# Fitting a helical minibinder to a Thermofilum MoaD/ThiS protein

The surface this binder covers is a patch of nonpolar side chains on the target's strands, bordered by loops and a helix that carry charged and polar groups. The target is a MoaD/ThiS family protein from Thermofilum, and the binder is a 90-residue miniprotein. Every structure and effect described here comes from computer prediction, not measurement.

Target sequence: MRLLEVTVKYISLFRDITARREEVVELPEGARLQDLVNLLSERYSGLKEYLERGDFVALVNGKVAELEEELLGNSEVVLMPPISGG

Starting binder: NFPNYENFKSDDQFTDVASIARAEALLAFKRKEKSLSEEKKKKFEEMLEKLRELFLPFMDDPGKYASGEDKEKVREFFELYEKFMKLINQ

Predicted complex (target, then binder):
Amino acid sequence: MRLLEVTVKYISLFRDITARREEVVELPEGARLQDLVNLLSERYSGLKEYLERGDFVALVNGKVAELEEELLGNSEVVLMPPISGG
Amino acid sequence: NFPNYENFKSDDQFTDVASIARAEALLAFKRKEKSLSEEKKKKFEEMLEKLRELFLPFMDDPGKYASGEDKEKVREFFELYEKFMKLINQ
């Protein structure tokens, strides 16, 4: 099984919950954003309710991403709490 | 509503607010791009690229904001963000 690495950056509340600004996460080749989200939900119980409800925004390499998006090695994933509407 | 960017107490506060602002602009563009003319689409894309350019140095070096040396670029970022949001939501 081949692995890929992505860098995850946590913004605002998610940085407080994880106690880190960023980390490198290993995923199987072919992994999608949903797979990363599932992994982080298991790793950080404080994130679980947010991620399971879809209460977050993800940027993959600077673009808004959907859960079905395939992740490539050395991708940057920025996770943040949902954006308040005005 | 974003806090007054002149009152940020830490570089994490600025990068948090700026990251959320940029995500909001990107989401607004994504929602509207199918209905935009190619001329307007290109114009908004140029504004998004400038937002990215103003933002990235602070994501890579958050202490830049805390030192206050680049407050003009911070102001430019939020002024451009506000202009973008007004135009895209017309």
């Amino acid at each position: 099984m081949r692995l890929l690495e992505v860098t995850v950056k946590y913004i605002s509340l998610f940085r407080d919950i994880t106690a880190r600004r960023e980390e490198v996460v290993e995923l199987p080749e072919g992994a999608r954003l949903q797979d990363l989200v599932n992994l982080l939900s298991e790793r950080y119980s404080g994130l679980k309710e947010y991620l399971e409800r879809g209460d977050f925004v993800a940027l993959v390499n600077g673009k808004v991403a959907e859960l079905e998006e395939e992740l490539l090695g050395n991708s940057e994933v920025v996770l943040m709490p949902p954006i308040s509407g005005g | 509503n974003f806090p007054n960017y002149e009152n940020f107490k830490s570089d994490d506060q600025f990068t948090d607010v700026a990251s959320i602002a940029r995500a909001e602009a990107l989401l607004a563009f994504k929602r509207k791009e199918k209905s935009l003319s190619e001329e307007k689409k290109k114009k908004f894309e140029e504004m998004l690229e400038k937002l990215r350019e103003l933002f990235l140095p602070f994501m890579d070096d958050p202490g830049k904001y805390a030192s206050g040396e680049d407050k003009e670029k911070v102001r430019e970022f939020f002024e451009l963000y506000e202009k973008f949001m007004k135009l895209i939501n017309q």

Each variant is built on the best design so far, and all mutations are in the binder.

## 1. Ser19Arg/Met59Asp

Ser19, in the binder's first helix, rests on target Ile11. Met59, in the second, grazes target Lys9 and Ile11. Predicted binding favors the starting design, which stays. The variant has no reliable pose, perhaps because both new charges land beside a nonpolar side chain.

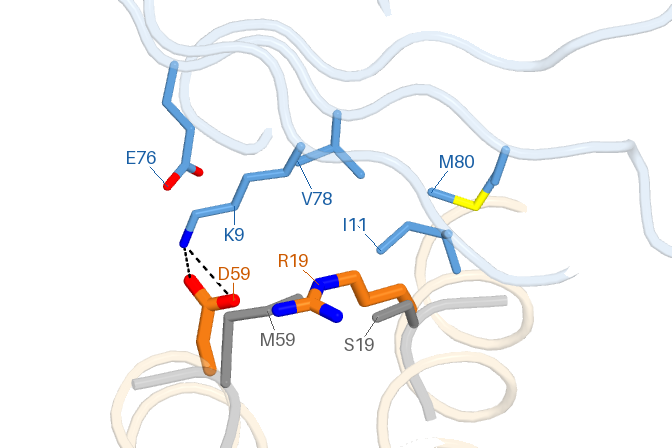
Ser19Arg/Met59Asp near target Lys9, Ile11, Glu76, Val78 and Met80, with old side chains gray, new ones orange and target residues blue. The close-ups each come from a single predicted structure, whose polar contacts are dashed; the text follows the consensus of the predictions, so the two can differ.

## 2. Asp12Glu/Asp16Phe

In the first helix, Asp12 forms salt bridges with target Arg15 and Arg21. Asp16 also pairs with Arg15, touches target Ile11 and hydrogen-bonds to the backbone of target Ser12. The variant is a weaker predicted hit than the starting design and is dropped. It cannot be placed with confidence, but phenylalanine can supply neither of Asp16's polar bonds, a likely cost.

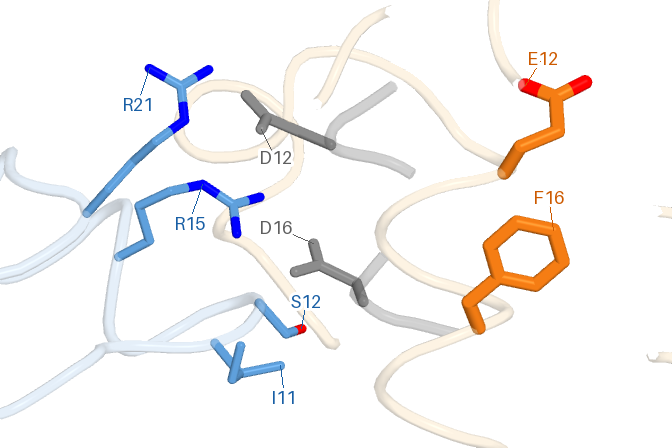
Asp12Glu/Asp16Phe, laid onto the earlier design's pose, with target Ile11, Ser12, Arg15 and Arg21.

## 3. Ala28Glu/Lys50Glu

Neither Ala28 in the first helix nor Lys50 in the second has a lasting contact with the target. Predicted binding is about flat, so the starting design stays. Both glutamates also remain clear of the target, which probably explains the indifference despite small shifts in other contacts.

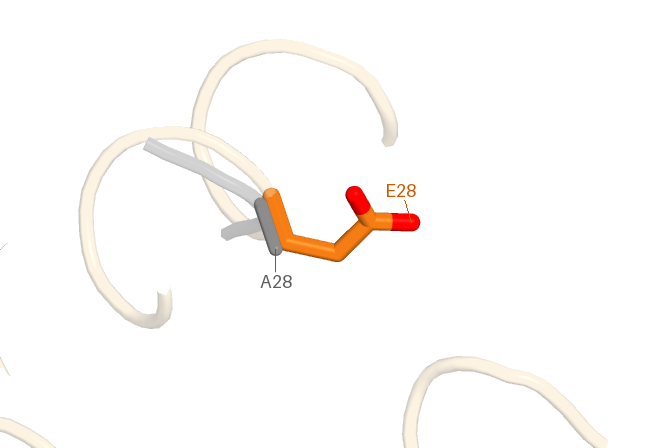
Ala28Glu, with no target residue close enough to draw.

## 4. Ser19Ala/Leu27Ala

Ser19 sits against target Ile11, while Leu27, two turns along, covers target Val57 and Val64. The predicted advantage goes to the starting design, which is kept. No dependable pose emerges. Trimming leucine plausibly leaves those valines uncovered, though losing the serine hydroxyl could also matter.

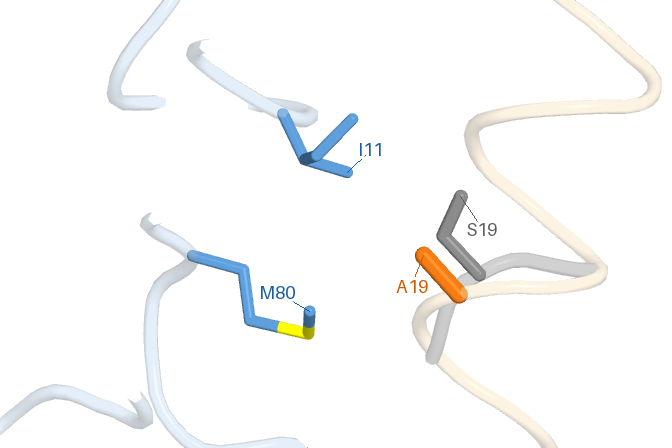
Ser19Ala beside target Ile11 and Met80.

## 5. Ile20Met/Glu24Val

Ile20 and Glu24, a turn apart in the first helix, both lean on Ile83 in a target loop. This variant is modelled as a weaker hit than the starting design and is set aside. Its placement is uncertain, so contacts offer no explanation.

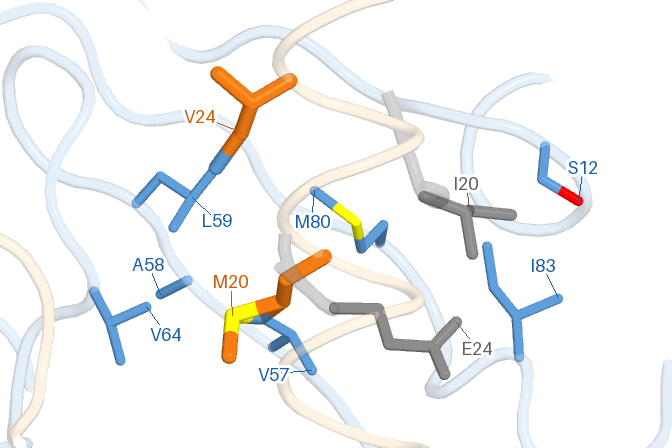
Ile20Met/Glu24Val with target residues including Val57, Met80 and Ile83.

## 6. Gln13Glu/Leu26Asn

Both sites are in the first helix: Gln13 makes no regular target contact, and Leu26 lies against target Leu59. Predicted binding rises sharply, making this the best design so far.

Glu13 stays off the target. Asn26 keeps the Leu59 contact, adds target Val64 and hydrogen-bonds to the backbone of target Gly62. Binder Arg22, Ala23 and Arg52 also gain contacts, while Ile20 loses its grip on target Ile83. A smaller residue at 26 may let the helix settle better, although the two mutations are not tested separately.

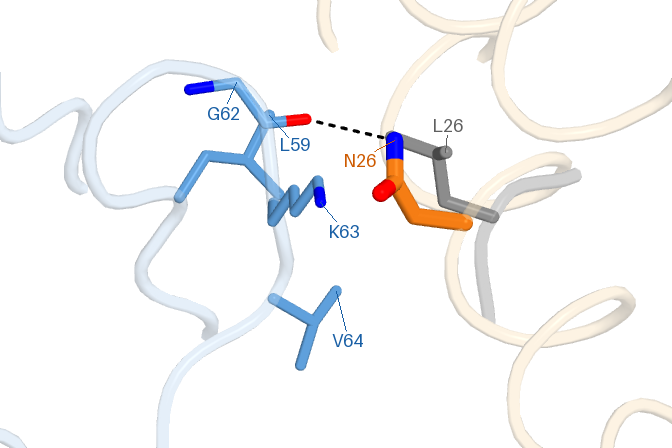
Leu26Asn among target Leu59, Gly62, Lys63 and Val64.

## 7. Thr15Val/Asn26Ala

Thr15, in the first helix, just brushes target Ile11. Asn26 touches target Leu59 and Val64 and bonds to the Gly62 backbone. The variant has a large predicted advantage over the best design so far and replaces it.

Val15 still only brushes Ile11, and Ala26 makes light contact with no hydrogen bond, so that bond appears dispensable. New salt bridges join binder Arg22 to target Glu76 and binder Glu45 to target Lys63. Less bulk at 26 may again improve the fit, but Val15 could share the credit.

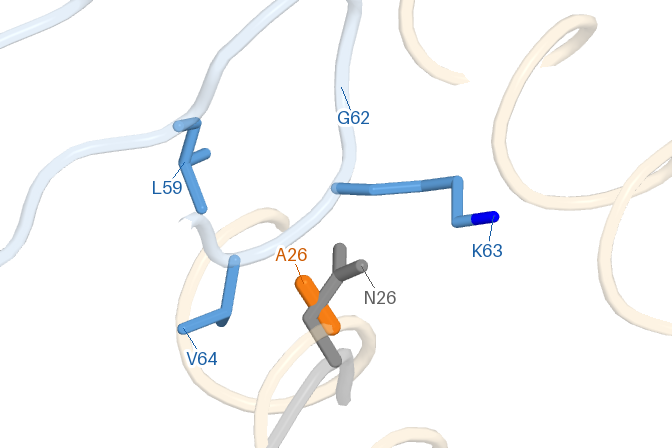
Asn26Ala facing target Leu59, Gly62, Lys63 and Val64.

## 8. Ser19Glu/Ala23Gly

Ser19 contacts target Ile11, and Ala23, a turn away, nestles against target Met80 and Ile83. The variant is a much weaker predicted hit than the best design so far and is discarded. Glu19 still touches Ile11 but brings its negative charge near target Glu76, while Gly23 hardly reaches the surface. Repulsion, lost packing and glycine's tendency to loosen helices may all contribute.

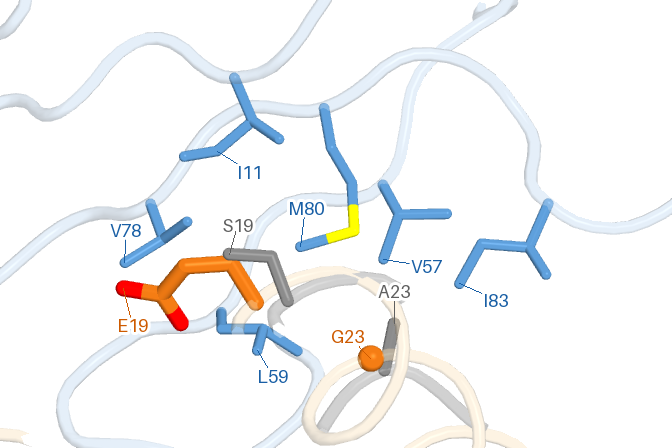
Ser19Glu/Ala23Gly with target residues including Ile11, Met80 and Ile83.

## 9. Asp12Gln/Glu45Trp

Asp12 pairs with target Arg15 and Arg21, and Glu45, in the second helix, with target Lys63. Computed binding falls steeply against the best design so far, which stands. Gln12 touches Arg15 without a salt bridge, and Trp45 finds no stable partner. Neutralizing both acids is the likely cause.

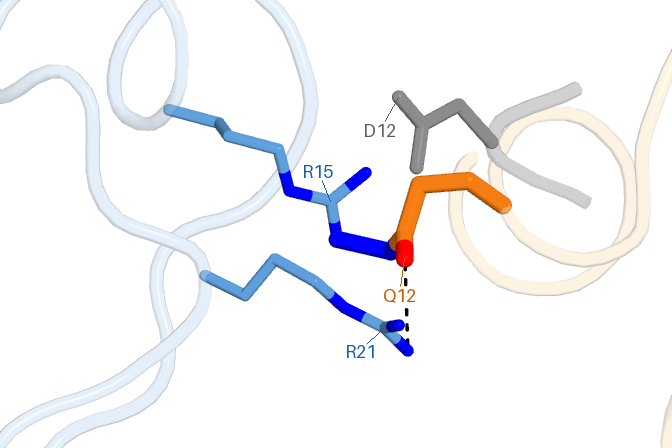
Asp12Gln beside target Arg15 and Arg21.

## 10. Ser19Thr/Arg52Tyr

Ser19 meets target Ile11. Arg52, in the second helix, lies against target Asn61 and forms a salt bridge with target Glu76. The prediction strongly favors the best design so far, so neither mutation is kept. Thr19 retains Ile11, and Tyr52 rests on target Asn61 and Gly62. Target Glu76 loses its bridges to both binder 52 and Arg22, which may account for part of the drop.

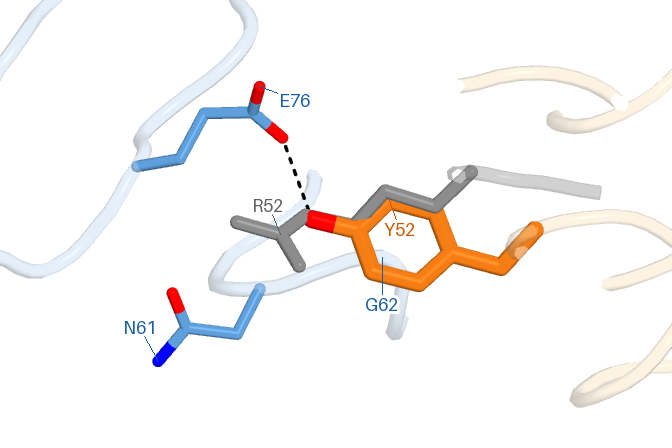
Arg52Tyr with target Asn61, Gly62 and Glu76.

## 11. Ile20Val/Asp60Tyr

Ile20 now only skims target Ile83. Asp60, in the second helix, pairs with target Lys9 but sits near the like charge of target Glu22. The variant is expected to be a weaker hit than the best design so far and is left behind. Val20 also skims Ile83, while Tyr60 leans on Lys9 and hydrogen-bonds to it. The ring may be too bulky here, but the contacts give no clear answer.

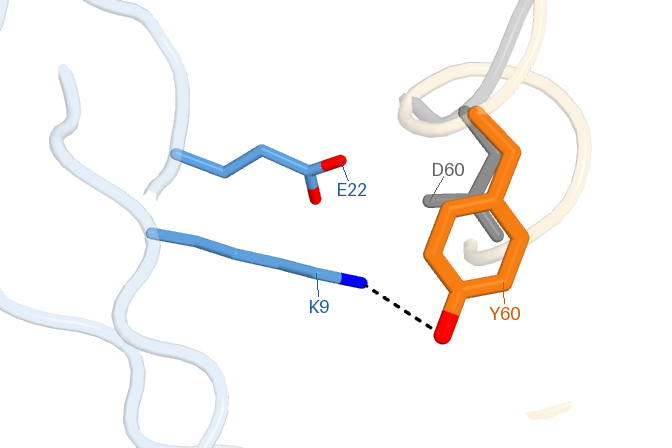
Asp60Tyr near target Lys9 and Glu22.

## 12. Asp12Asn/Ala26Leu

Asp12 bridges target Arg15 and Arg21, while Ala26 lightly touches target Leu59 and the Gly62–Val64 loop. Predicted binding is far down, and the best design so far remains. Asn12 hydrogen-bonds to Arg21 but forms no salt bridge. Leu26 rests on Leu59, and the bridges from binder Arg22 and Glu45 vanish. Lost charge at 12 and restored bulk at 26 are both plausible causes.

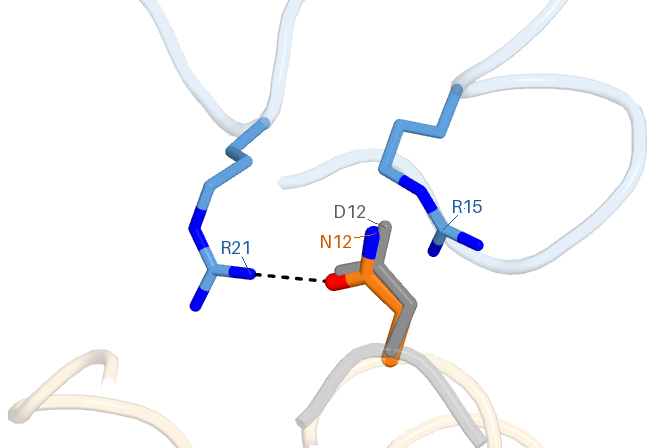
Asp12Asn with target Arg15 and Arg21.

## 13. Glu24Val/Lys30Met

Along the first helix, Glu24 touches target Ile83, and Lys30 lies over target Val64 while pairing with target Glu66. The best design so far wins by a wide predicted margin and stays. The variant lacks a trustworthy pose. Methionine cannot form the Glu66 salt bridge, but Val24 is also suspect, having appeared in variant 5.

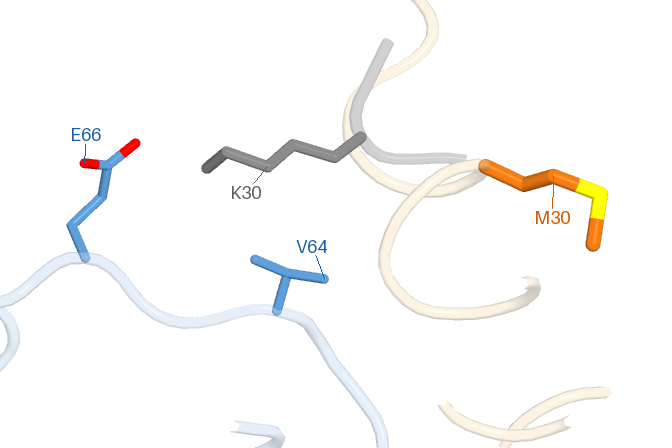
Lys30Met, laid onto the earlier design's pose, with target Val64 and Glu66.

## 14. Ser19Leu/Ala23Met

Ser19 rests on target Ile11, and Ala23 on target Met80 and Ile83. The variant is computed to be a far weaker hit than the best design so far and is not kept.

Both new residues touch more of the target: Leu19 adds Val78, and Met23 adds Val57 and Leu59. However, binder Asp16 loses its contacts with target Ser12, and binder Asp12 no longer lies against target Arg15. The larger side chains probably prop the helix away from its polar anchor.

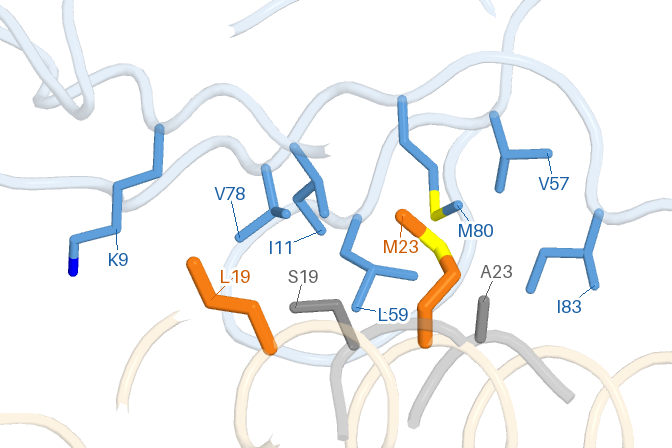
Ser19Leu/Ala23Met with target residues including Ile11, Leu59, Val78 and Met80.

## 15. Val15Thr/Asp60Ala

Val15 grazes target Ile11, and Asp60 pairs with target Lys9 close to target Glu22. Predicted binding goes up, and the variant becomes the best design so far.

Thr15, the original residue, still only grazes Ile11. Ala60 gives up the Lys9 salt bridge but escapes the repulsion from Glu22. Binder Ala26 and Leu27 settle onto target Val64 and Val57, while the bridges from binder Arg22 and Glu45 are lost. Tyrosine also removed the charge at 60, so small size may matter too, though neither substitution was tried alone.

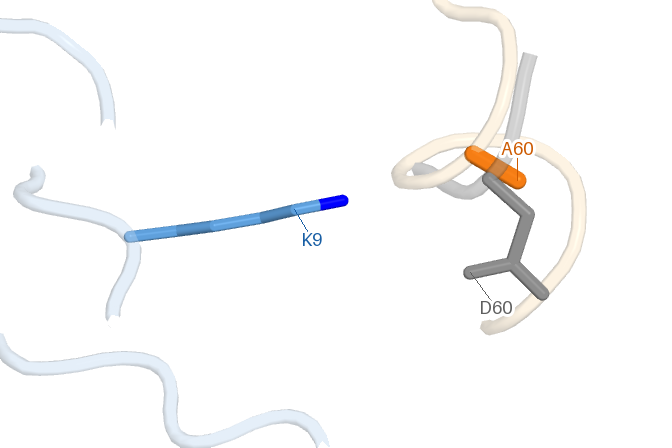
Asp60Ala beside target Lys9, with the old binder laid onto the new pose.

## 16. Lys30Arg/Phe55Ile

Lys30 pairs with target Glu66, and Phe55, in the second helix, covers target Leu59 and Gly62. The best design so far holds a large predicted advantage and is retained. With no credible pose, the cause is unclear. Arginine keeps the charge but changes its geometry, and isoleucine lacks the flat ring that may suit Gly62.

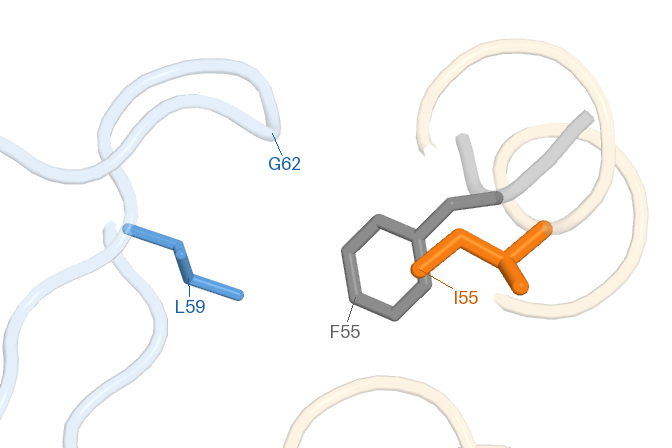
Phe55Ile, laid onto the earlier design's pose, with target Leu59 and Gly62.

## What this target wants

The overall best is variant 15, which differs from the start by Gln13Glu/Leu26Ala/Asp60Ala. It has a confidently modelled interface and far better predicted binding than the starting design.

Final binder: NFPNYENFKSDDEFTDVASIARAEAALAFKRKEKSLSEEKKKKFEEMLEKLRELFLPFMADPGKYASGEDKEKVREFFELYEKFMKLINQ

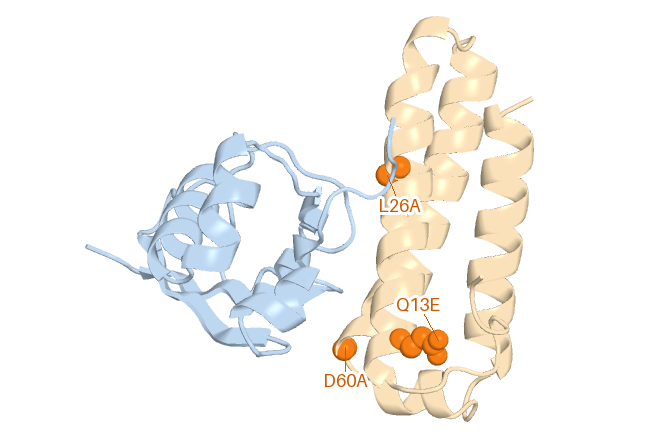
The final complex, with the target pale blue, the binder pale orange and side chains that differ from the start as orange spheres.

Because mutations came in pairs, preferences at single positions are inferences. The predictions favor a first helix anchored by charge at both ends: Asp12 and Asp16 at the target's Arg15, Arg21 and Ser12, and Lys30 opposite target Glu66. Even variants carrying close relatives at 12 or 30 fared worse.

Between those anchors, they favor small residues, namely Ser19 over target Ile11, Ala23 over Met80 and Ala26 beside Val64. Larger nonpolar groups flank them, with Ile20 on target Ile83 and Leu27 on Val57 and Val64, and Glu24 seems best left alone. Binder Arg22, Arg52 and Phe55 cover the target from Leu59 to Gly62, Met59 touches target Lys9 and Val78, and a small neutral residue appears to suit position 60.

The predictions argue against bulk at 19, 23 and 26, charge at 19, glycine at 23, trimming Leu27 or Phe55, and neutralizing the anchors. An extra contact or salt bridge seems to help only if the first helix can still lie close to the target.